# Recognition of ribosome-binding factor A by an antibody Fv

The target, ribosome-binding factor A from *Desulforamulus reducens*: MSHRPERVAEAIKKEVADLIRNDIKDPRIGFVTITGVEVTRDLSFAKIFISVMGSDAHRQETLSILQKSAGYMRSEIGRRIKLRHAPELIFKLDTSLDHGTRIAEILHEINSQEAKPTHE

The starting antibody Fv: VH: QVQLKESGPGLVAPSQSLSITCTVSGFSSTSPMDSWIRQPPGKGLEWLGVIESSGAAYYNSAFLSRLSISKDNSKSQVFLKMNSLQTDDTAIYYCVRSQKDYDIVWGAGTTVTVSS VL: DVLMTQTPLSLPVSLGDQASISCRSSQSLLDEFGDNLLEWYLQKPGQSPQLLIYKASNRFSGVPDRFSGSGSGTDFTLKINRVEAEDLGLYYCFQDVDVYLTFGGGTKLEIK

The predicted pose of the binder on its target:
Amino acid sequence: MSHRPERVAEAIKKEVADLIRNDIKDPRIGFVTITGVEVTRDLSFAKIFISVMGSDAHRQETLSILQKSAGYMRSEIGRRIKLRHAPELIFKLDTSLDHGTRIAEILHEINSQEAKPTHE
Amino acid sequence: QVQLKESGPGLVAPSQSLSITCTVSGFSSTSPMDSWIRQPPGKGLEWLGVIESSGAAYYNSAFLSRLSISKDNSKSQVFLKMNSLQTDDTAIYYCVRSQKDYDIVWGAGTTVTVSS
Amino acid sequence: DVLMTQTPLSLPVSLGDQASISCRSSQSLLDEFGDNLLEWYLQKPGQSPQLLIYKASNRFSGVPDRFSGSGSGTDFTLKINRVEAEDLGLYYCFQDVDVYLTFGGGTKLEIK
């Protein structure tokens, strides 16, 4: 059993990383790491997990920009990997890298609870 | 080394449901796939379905209406459920784990007899 | 679904003979990386199937070099150069290019 979807996922990871670094020319996109790609067995969808350095607002902005560029990246991936029907790209934030950051945020919230918390 | 063991009911009455549990032991790499395959007496291998590490399942179209595959990663178990059994569902049922680079492990199989 | 047609259904041989098993698929088994996603399995009596050949022509680890696979696209052949007693059993081709995995009908390799 060949694990073809996994091979396609590895190829997508490589090509999307290249497209983000070299083709998506938007200065609002900060430092982005692709932490994983999951492809459905019928190759209809690819989930692309990303980690973004910065605030939650910056992460959400980066996610939005990448998702808006998904159609362009889907077309490029289909050409580069020679897929007859390229999967639809769905970007997700990978929260596993945020575990230490979340603990720091909780500690900050505890220390500032006697002053009104105002972050939104 | 990965090992698989199927546990099933042995004997099932017609029109009833079949439930088989595959228990996986040993270390598995990331992203395993688990398949159910059966072999009727004196006949060839028949693929029933597959469940990916994500939980997505895909079924042989002939069984789509009466087959369900699920898993519990915390218990290292994969489940087969088949409804509306008939006598021609008598077979040895195998679970199979596939990992990268053709690392494929078959269970020993469990015999299910459907008898009126 | 990809239909896998395997011939012959029964293959009687003498020990030391060459054996040849054909597998045909209803669709091409080539993937995006140029590999034919075709496997050959041997099931000895009372045992689970074991992998012999992957990607149409690559022998799996521990498989003797008297086994060879060939073919591309829709037509594939398994050859056994000099059949030994341990080679007897049921042979299956298998495809993994489609979302729905399928086996060939099997070939019984047996002594004349």

The site centers on the target's N-terminus, Met1 to His3, and the helix that follows, together with loops bearing Arg41 and Leu83. It is rich in arginine. The binder's heavy and light chains are marked HC and LC and numbered sequentially along each chain; unmarked residues belong to the target. Initially, both CDR3 loops surround Met1, CDR-L1 presents carboxylates to Arg4 and Arg7, and CDR-H2 meets Arg41.

All structures and outcomes here come from computational prediction of the interface, not from measurement. Each step is compared with the parent sequence, the best design up to that point.

## 1. HC Q99N, HC Y102D and LC E32D

These substitutions in CDR-H3 and CDR-L1 come out behind in the prediction. HC Asn99 loses the backbone hydrogen bond to His3, and HC Asp102 gives up the tyrosine's packing against Met1 and Ser2. LC Asp32, though shorter than glutamate, still pairs with Arg4 and touches Leu83. Elsewhere, hydrogen bonds from CDR-L3 to Ser2 and Arg41 disappear, while HC Glu52 gains a salt bridge to Arg41. No single substitution can be blamed.

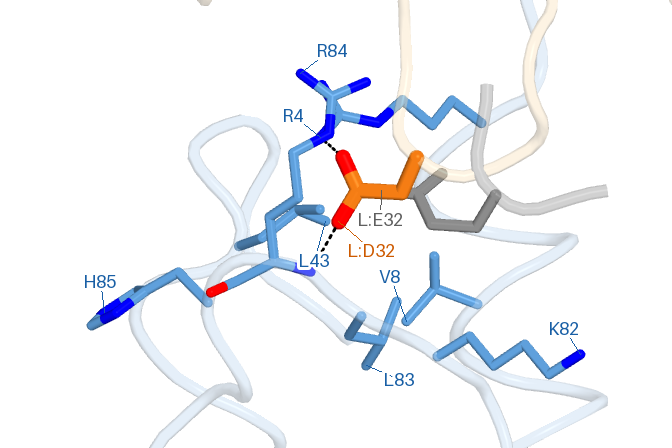
LC E32D near Arg4 and Leu83, with the old side chain gray, the new one orange and target residues blue. Here and below, any dashes link polar atoms that lie close in one sampled model; the discussion ignores those that don't recur across predictions.

## 2. HC Y58H, LC D31Y and LC L37A

The modelled interface deteriorates with this CDR-H2 and CDR-L1 combination, which yields no reliable binding geometry. In the parent sequence, HC Tyr58 packs and hydrogen-bonds with Arg41, LC Asp31 pairs with Arg7, and LC Leu37 rests against Arg4. Disturbing all these arginine partners together may be too much.

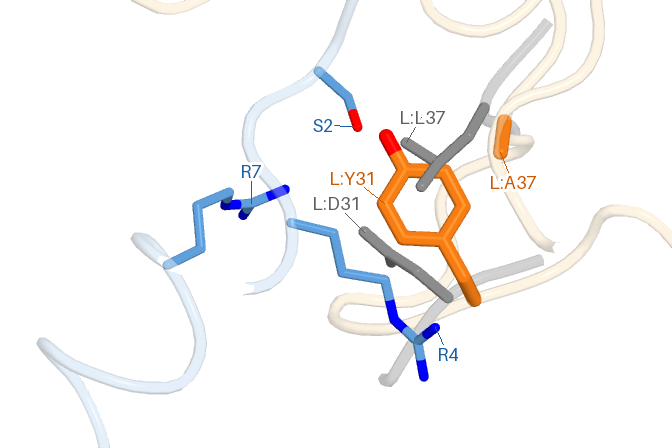
LC D31Y and L37A, overlaid on the parent's pose, with Ser2, Arg4 and Arg7.

## 3. LC L101Y

This CDR-L3 substitution is predicted to boost binding and is carried forward. Leucine only grazes Arg41, whereas tyrosine, longer and tipped with a hydroxyl, hydrogen-bonds to it. HC Glu52 also forms a salt bridge with Arg41, while LC Val99 loses its backbone hydrogen bond there. Better polar partners for the arginine plausibly explain the gain.

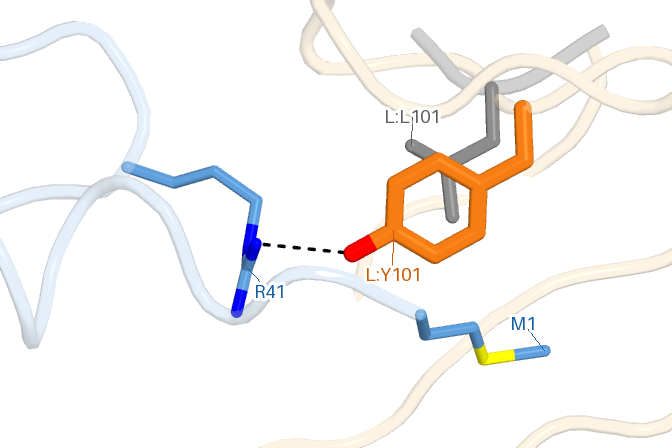
LC L101Y with Met1 and Arg41.

## 4. HC Y58L

Leucine at this CDR-H2 position comes out behind in the prediction. Both side chains pack against Arg41, so the contacts alone do not explain the difference. A flat aromatic ring may suit the arginine's planar guanidinium group better than a branched aliphatic chain does.

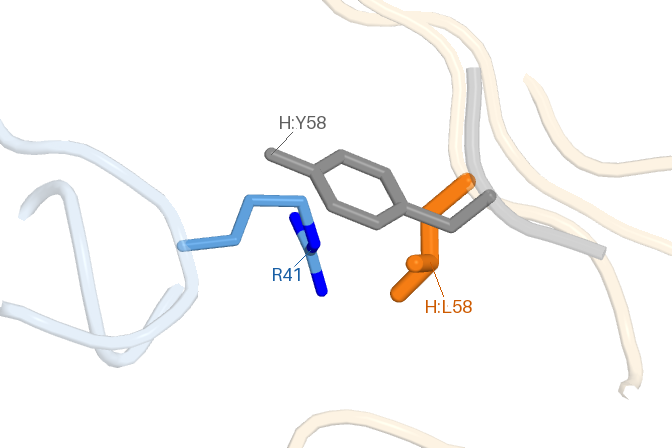
HC Y58L beside Arg41.

## 5. HC S31D, HC Y102I and LC E39N

Predicted binding is essentially unchanged by these substitutions in CDR-H1, CDR-H3 and CDR-L1, and the parent sequence stays. None of the new residues holds a lasting contact. Gone are HC Ser31's faint touch on His3, HC Tyr102's packing on Met1 and Ser2, and LC Glu39's hydrogen bond to the Met1 backbone. Further His3 contacts and the salt bridge from LC Asp31 to Arg7 also lapse, while LC Asp96 adds a hydrogen bond to Ser2. Why so much loss is tolerated is unclear.

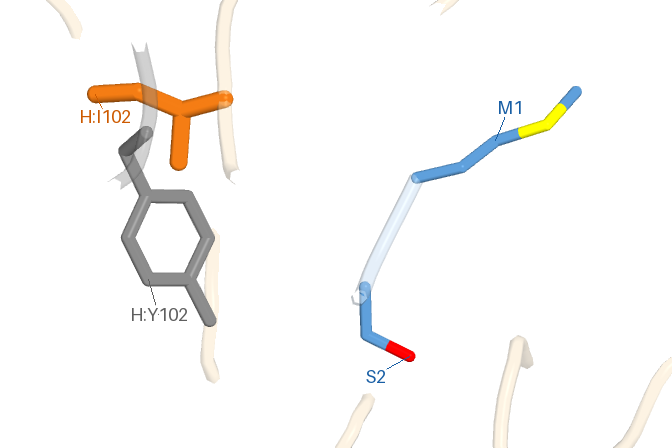
HC Y102I with Met1 and Ser2.

## 6. HC E52Y

With tyrosine at this CDR-H2 position, the modelled interface deteriorates sharply and the complex can no longer be placed with confidence. The parent's glutamate both packs against Arg41 and balances its charge. Tyrosine is neutral and bulkier, so lost pairing, crowding or both could be responsible.

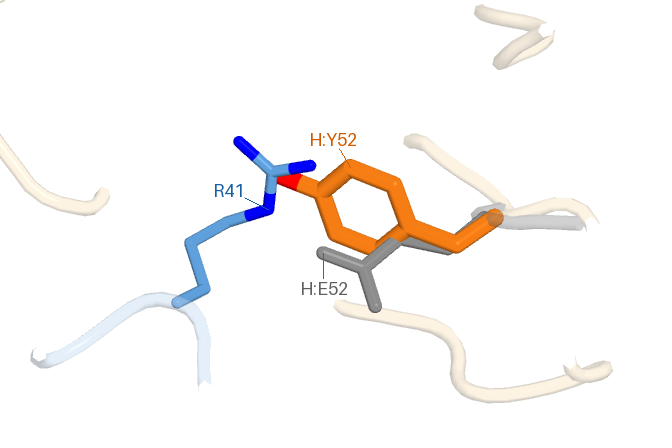
HC E52Y, superimposed on the parent's pose, beside Arg41.

## 7. LC L37I

This CDR-L1 substitution is predicted to diminish binding. Leucine packs against Ser2 and Arg4, but isoleucine merely brushes Ser2, and added packing elsewhere on Met1 and Arg41 does not compensate. Since the two residues are isomers, shape probably matters here: isoleucine branches closer to the backbone.

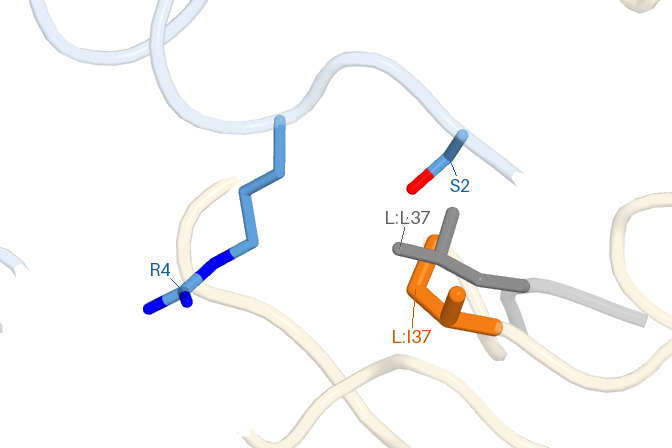
LC L37I with Ser2 and Arg4.

## 8. LC E32I

Isoleucine at this CDR-L1 position comes out far behind in the prediction, with no dependable pose. The glutamate forms a salt bridge with Arg4 while lying against Leu83. A hydrophobic residue might suit Leu83 but offers nothing to Arg4's charge. Aspartate preserved the pairing and a defined pose in step 1, which suggests that the carboxylate is the key feature.

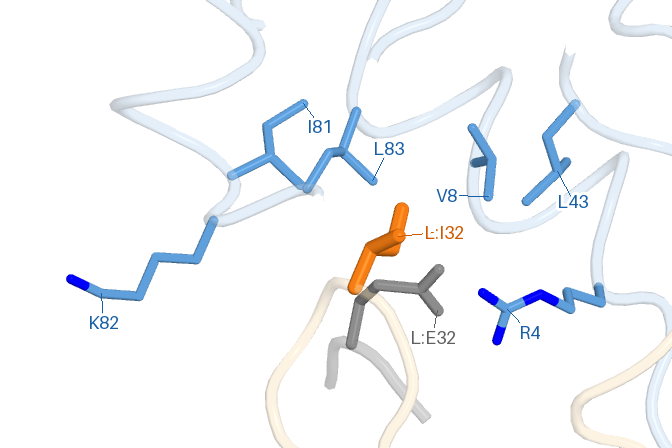
LC E32I among Arg4, Val8, Ile81 and Leu83.

## 9. HC S54N

The modelled interface improves with asparagine at this CDR-H2 position, and the variant becomes the parent sequence. Serine has no stable contact, and asparagine only just reaches Glu38. Elsewhere, HC Met33 now packs on Met1 and HC Val50 on Arg41. The direct contact seems too faint to explain the gain, which may reflect a small resettling of the heavy chain.

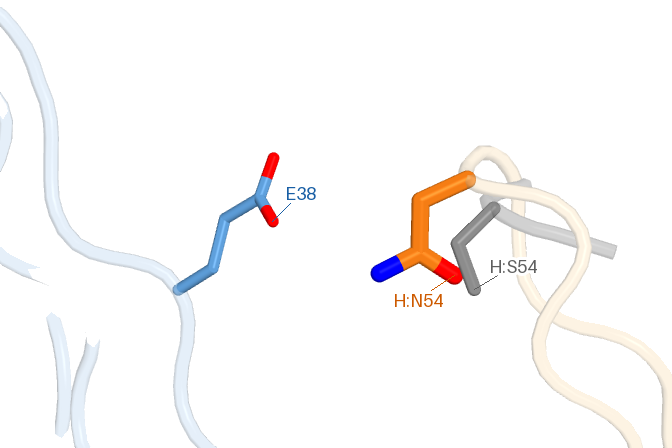
HC S54N near Glu38.

## 10. HC Q99E

This CDR-H3 substitution leaves predicted binding about level and is not retained. Glutamine is by now only marginally in contact with His3, whereas the glutamate variant hydrogen-bonds to it through the binder's backbone. Such a bond needs no particular side chain, perhaps explaining why the added charge brings nothing.

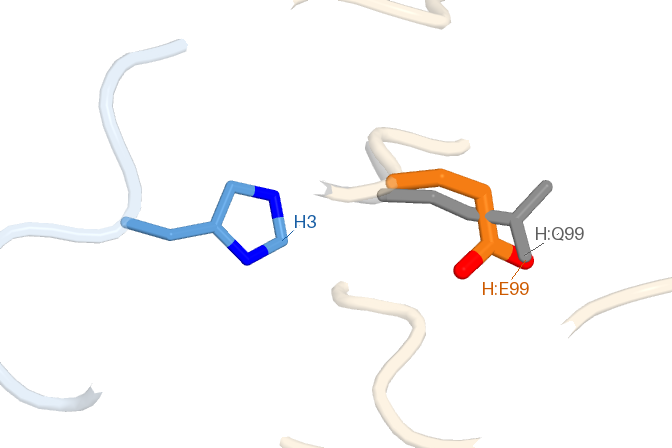
HC Q99E beside His3.

## 11. HC M33N, LC V97Y and LC Y100R

Together, these CDR-H1 and CDR-L3 substitutions come out ahead in the prediction, and all are carried forward. LC Tyr97 keeps valine's backbone hydrogen bond to Arg4 and adds packing and hydrogen bonds with both Arg4 and Arg84. The LC Ser28 backbone also engages Arg84. HC Asn33 surrenders methionine's packing on Met1 and His3, only skimming Glu6 and Arg41, and neither residue at LC position 100 has a persistent contact.

Meanwhile, HC Ser98 trades hydrogen bonds with His3 for one to Met1, and HC Glu52 lies close to the like-charged Glu6. The new tyrosine is the likeliest contributor, but this step does not isolate it.

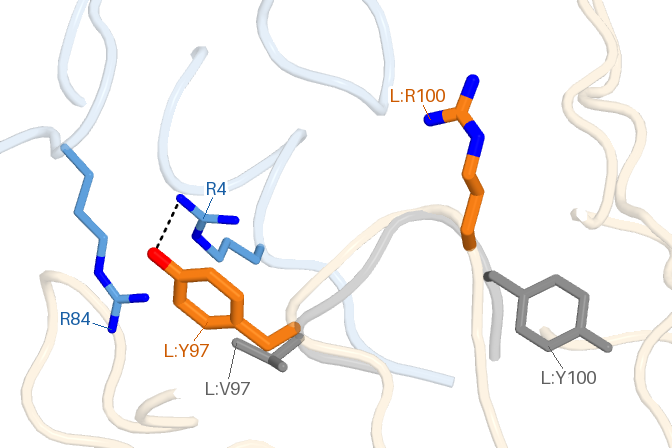
LC V97Y and Y100R with Arg4 and Arg84.

## 12. LC L30Q, LC F33E and LC Y97W

A large drop in predicted binding follows these CDR-L1 and CDR-L3 substitutions, and the pose becomes uncertain. In the parent sequence, the LC Leu30 backbone hydrogen-bonds to Arg84, and LC Phe33 covers Arg7, Val8 and Ala11. Glutamate would bring charge to that partly nonpolar helix face, while tryptophan lacks LC Tyr97's hydroxyl and needs more room. Their separate costs are unknown.

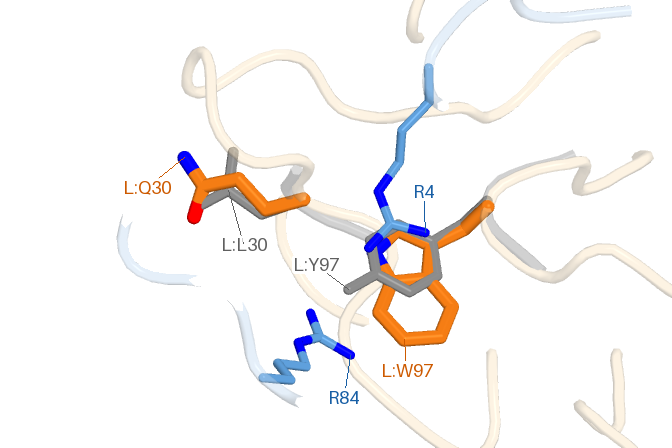
LC Y97W and L30Q, overlaid on the parent's pose, with Arg4 and Arg84.

## 13. LC Y97L

The modelled interface deteriorates when leucine occupies this CDR-L3 position. The backbone hydrogen bond and packing with Arg4 survive, but the side chain's hydrogen bonds and its contact with Arg84 vanish. Relief of the close approach between HC Glu52 and Glu6 does not offset this. The comparison supports a role for tyrosine in spanning both arginines.

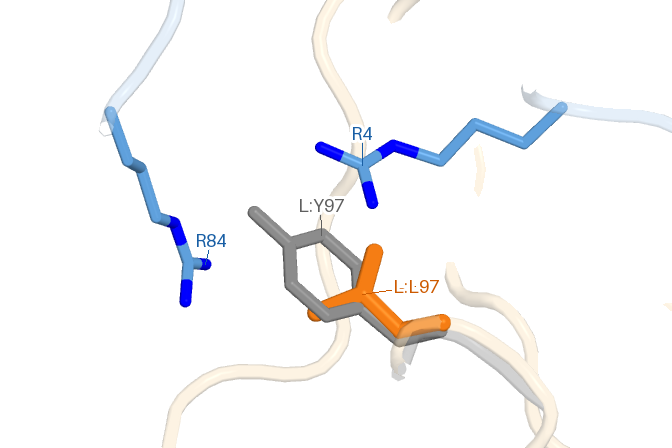
LC Y97L with Arg4 and Arg84, the parent laid onto the variant's pose.

## 14. LC S28A

Alanine at this CDR-L1 position is predicted to diminish binding. Both residues hydrogen-bond to Arg84 through their backbone, so the contacts offer no explanation. The serine hydroxyl may help maintain the loop's shape.

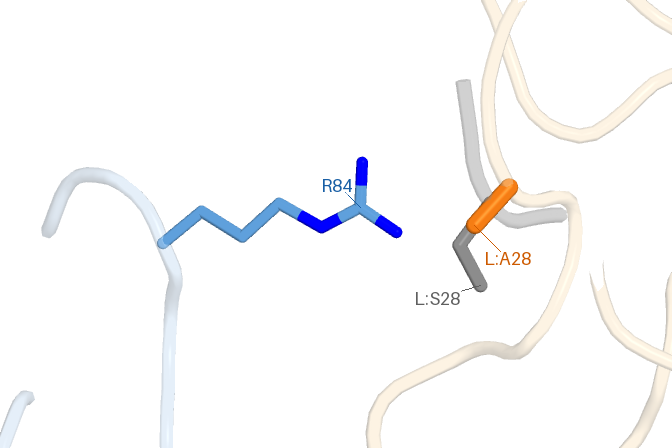
LC S28A beside Arg84.

## 15. HC Y58Q, LC E32W and LC L37Y

This CDR-H2 and CDR-L1 combination falls far behind in the prediction, without a trustworthy pose. It removes HC Tyr58's ring from Arg41, replaces the glutamate that pairs with Arg4 and packs on Ile81 and Leu83, and enlarges the leucine fitted against Ser2 and Arg4. The result agrees with the single substitutions at these positions, although blame cannot be apportioned.

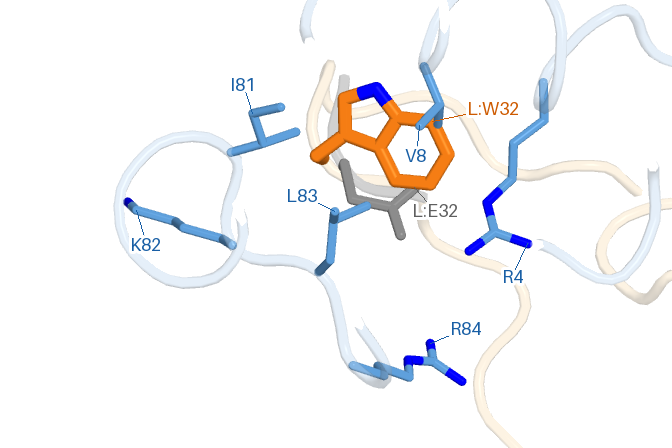
LC E32W, superimposed on the parent's pose, near Arg4, Ile81, Leu83 and Arg84.

## The resulting design

The best design overall is that of step 11: VH: QVQLKESGPGLVAPSQSLSITCTVSGFSSTSPNDSWIRQPPGKGLEWLGVIESNGAAYYNSAFLSRLSISKDNSKSQVFLKMNSLQTDDTAIYYCVRSQKDYDIVWGAGTTVTVSS VL: DVLMTQTPLSLPVSLGDQASISCRSSQSLLDEFGDNLLEWYLQKPGQSPQLLIYKASNRFSGVPDRFSGSGSGTDFTLKINRVEAEDLGLYYCFQDYDVRYTFGGGTKLEIK

It carries HC M33N and S54N with LC V97Y, Y100R and L101Y. It comes out far ahead of the start in the prediction, and its interface is modelled with confidence.

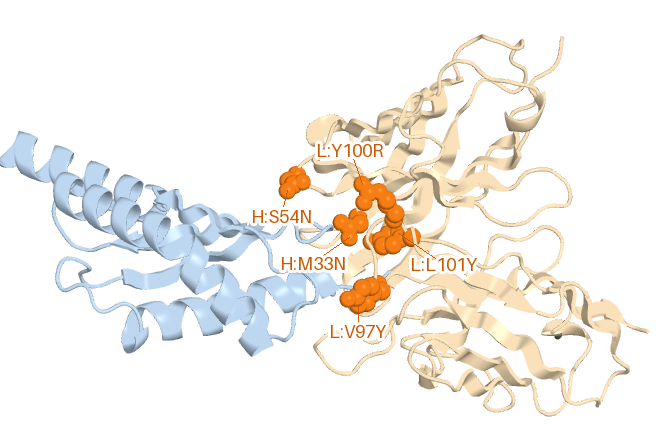
The final complex, with the target pale blue, the binder pale orange and side chains that differ from the start as orange spheres.

## What the target wants

The predictions favor a binder that meets the arginines with both charge and well-shaped packing. Arg4 is best served by glutamate at LC 32, leucine at LC 37 and tyrosine at LC 97, which also reaches Arg84. Arg41 favors glutamate at HC 52 and tyrosine at HC 58. Tyrosine is also preferred to leucine at LC 101, although it ends up packing on Met1 instead of hydrogen-bonding to Arg41.

LC Phe33 covers the helix face, LC Asp35 pairs with Arg7, and LC Phe94 and LC Asp96 hold the N-terminus, though none is tested alone. Serine at LC 28 and asparagine at HC 54 are favored for less evident reasons, while HC 99 accepts glutamine or glutamate.

The changes to avoid are those that remove the carboxylates at LC 32 and HC 52, replace the tyrosines at HC 58 and LC 97 with aliphatic residues, or alter the shape of LC Leu37.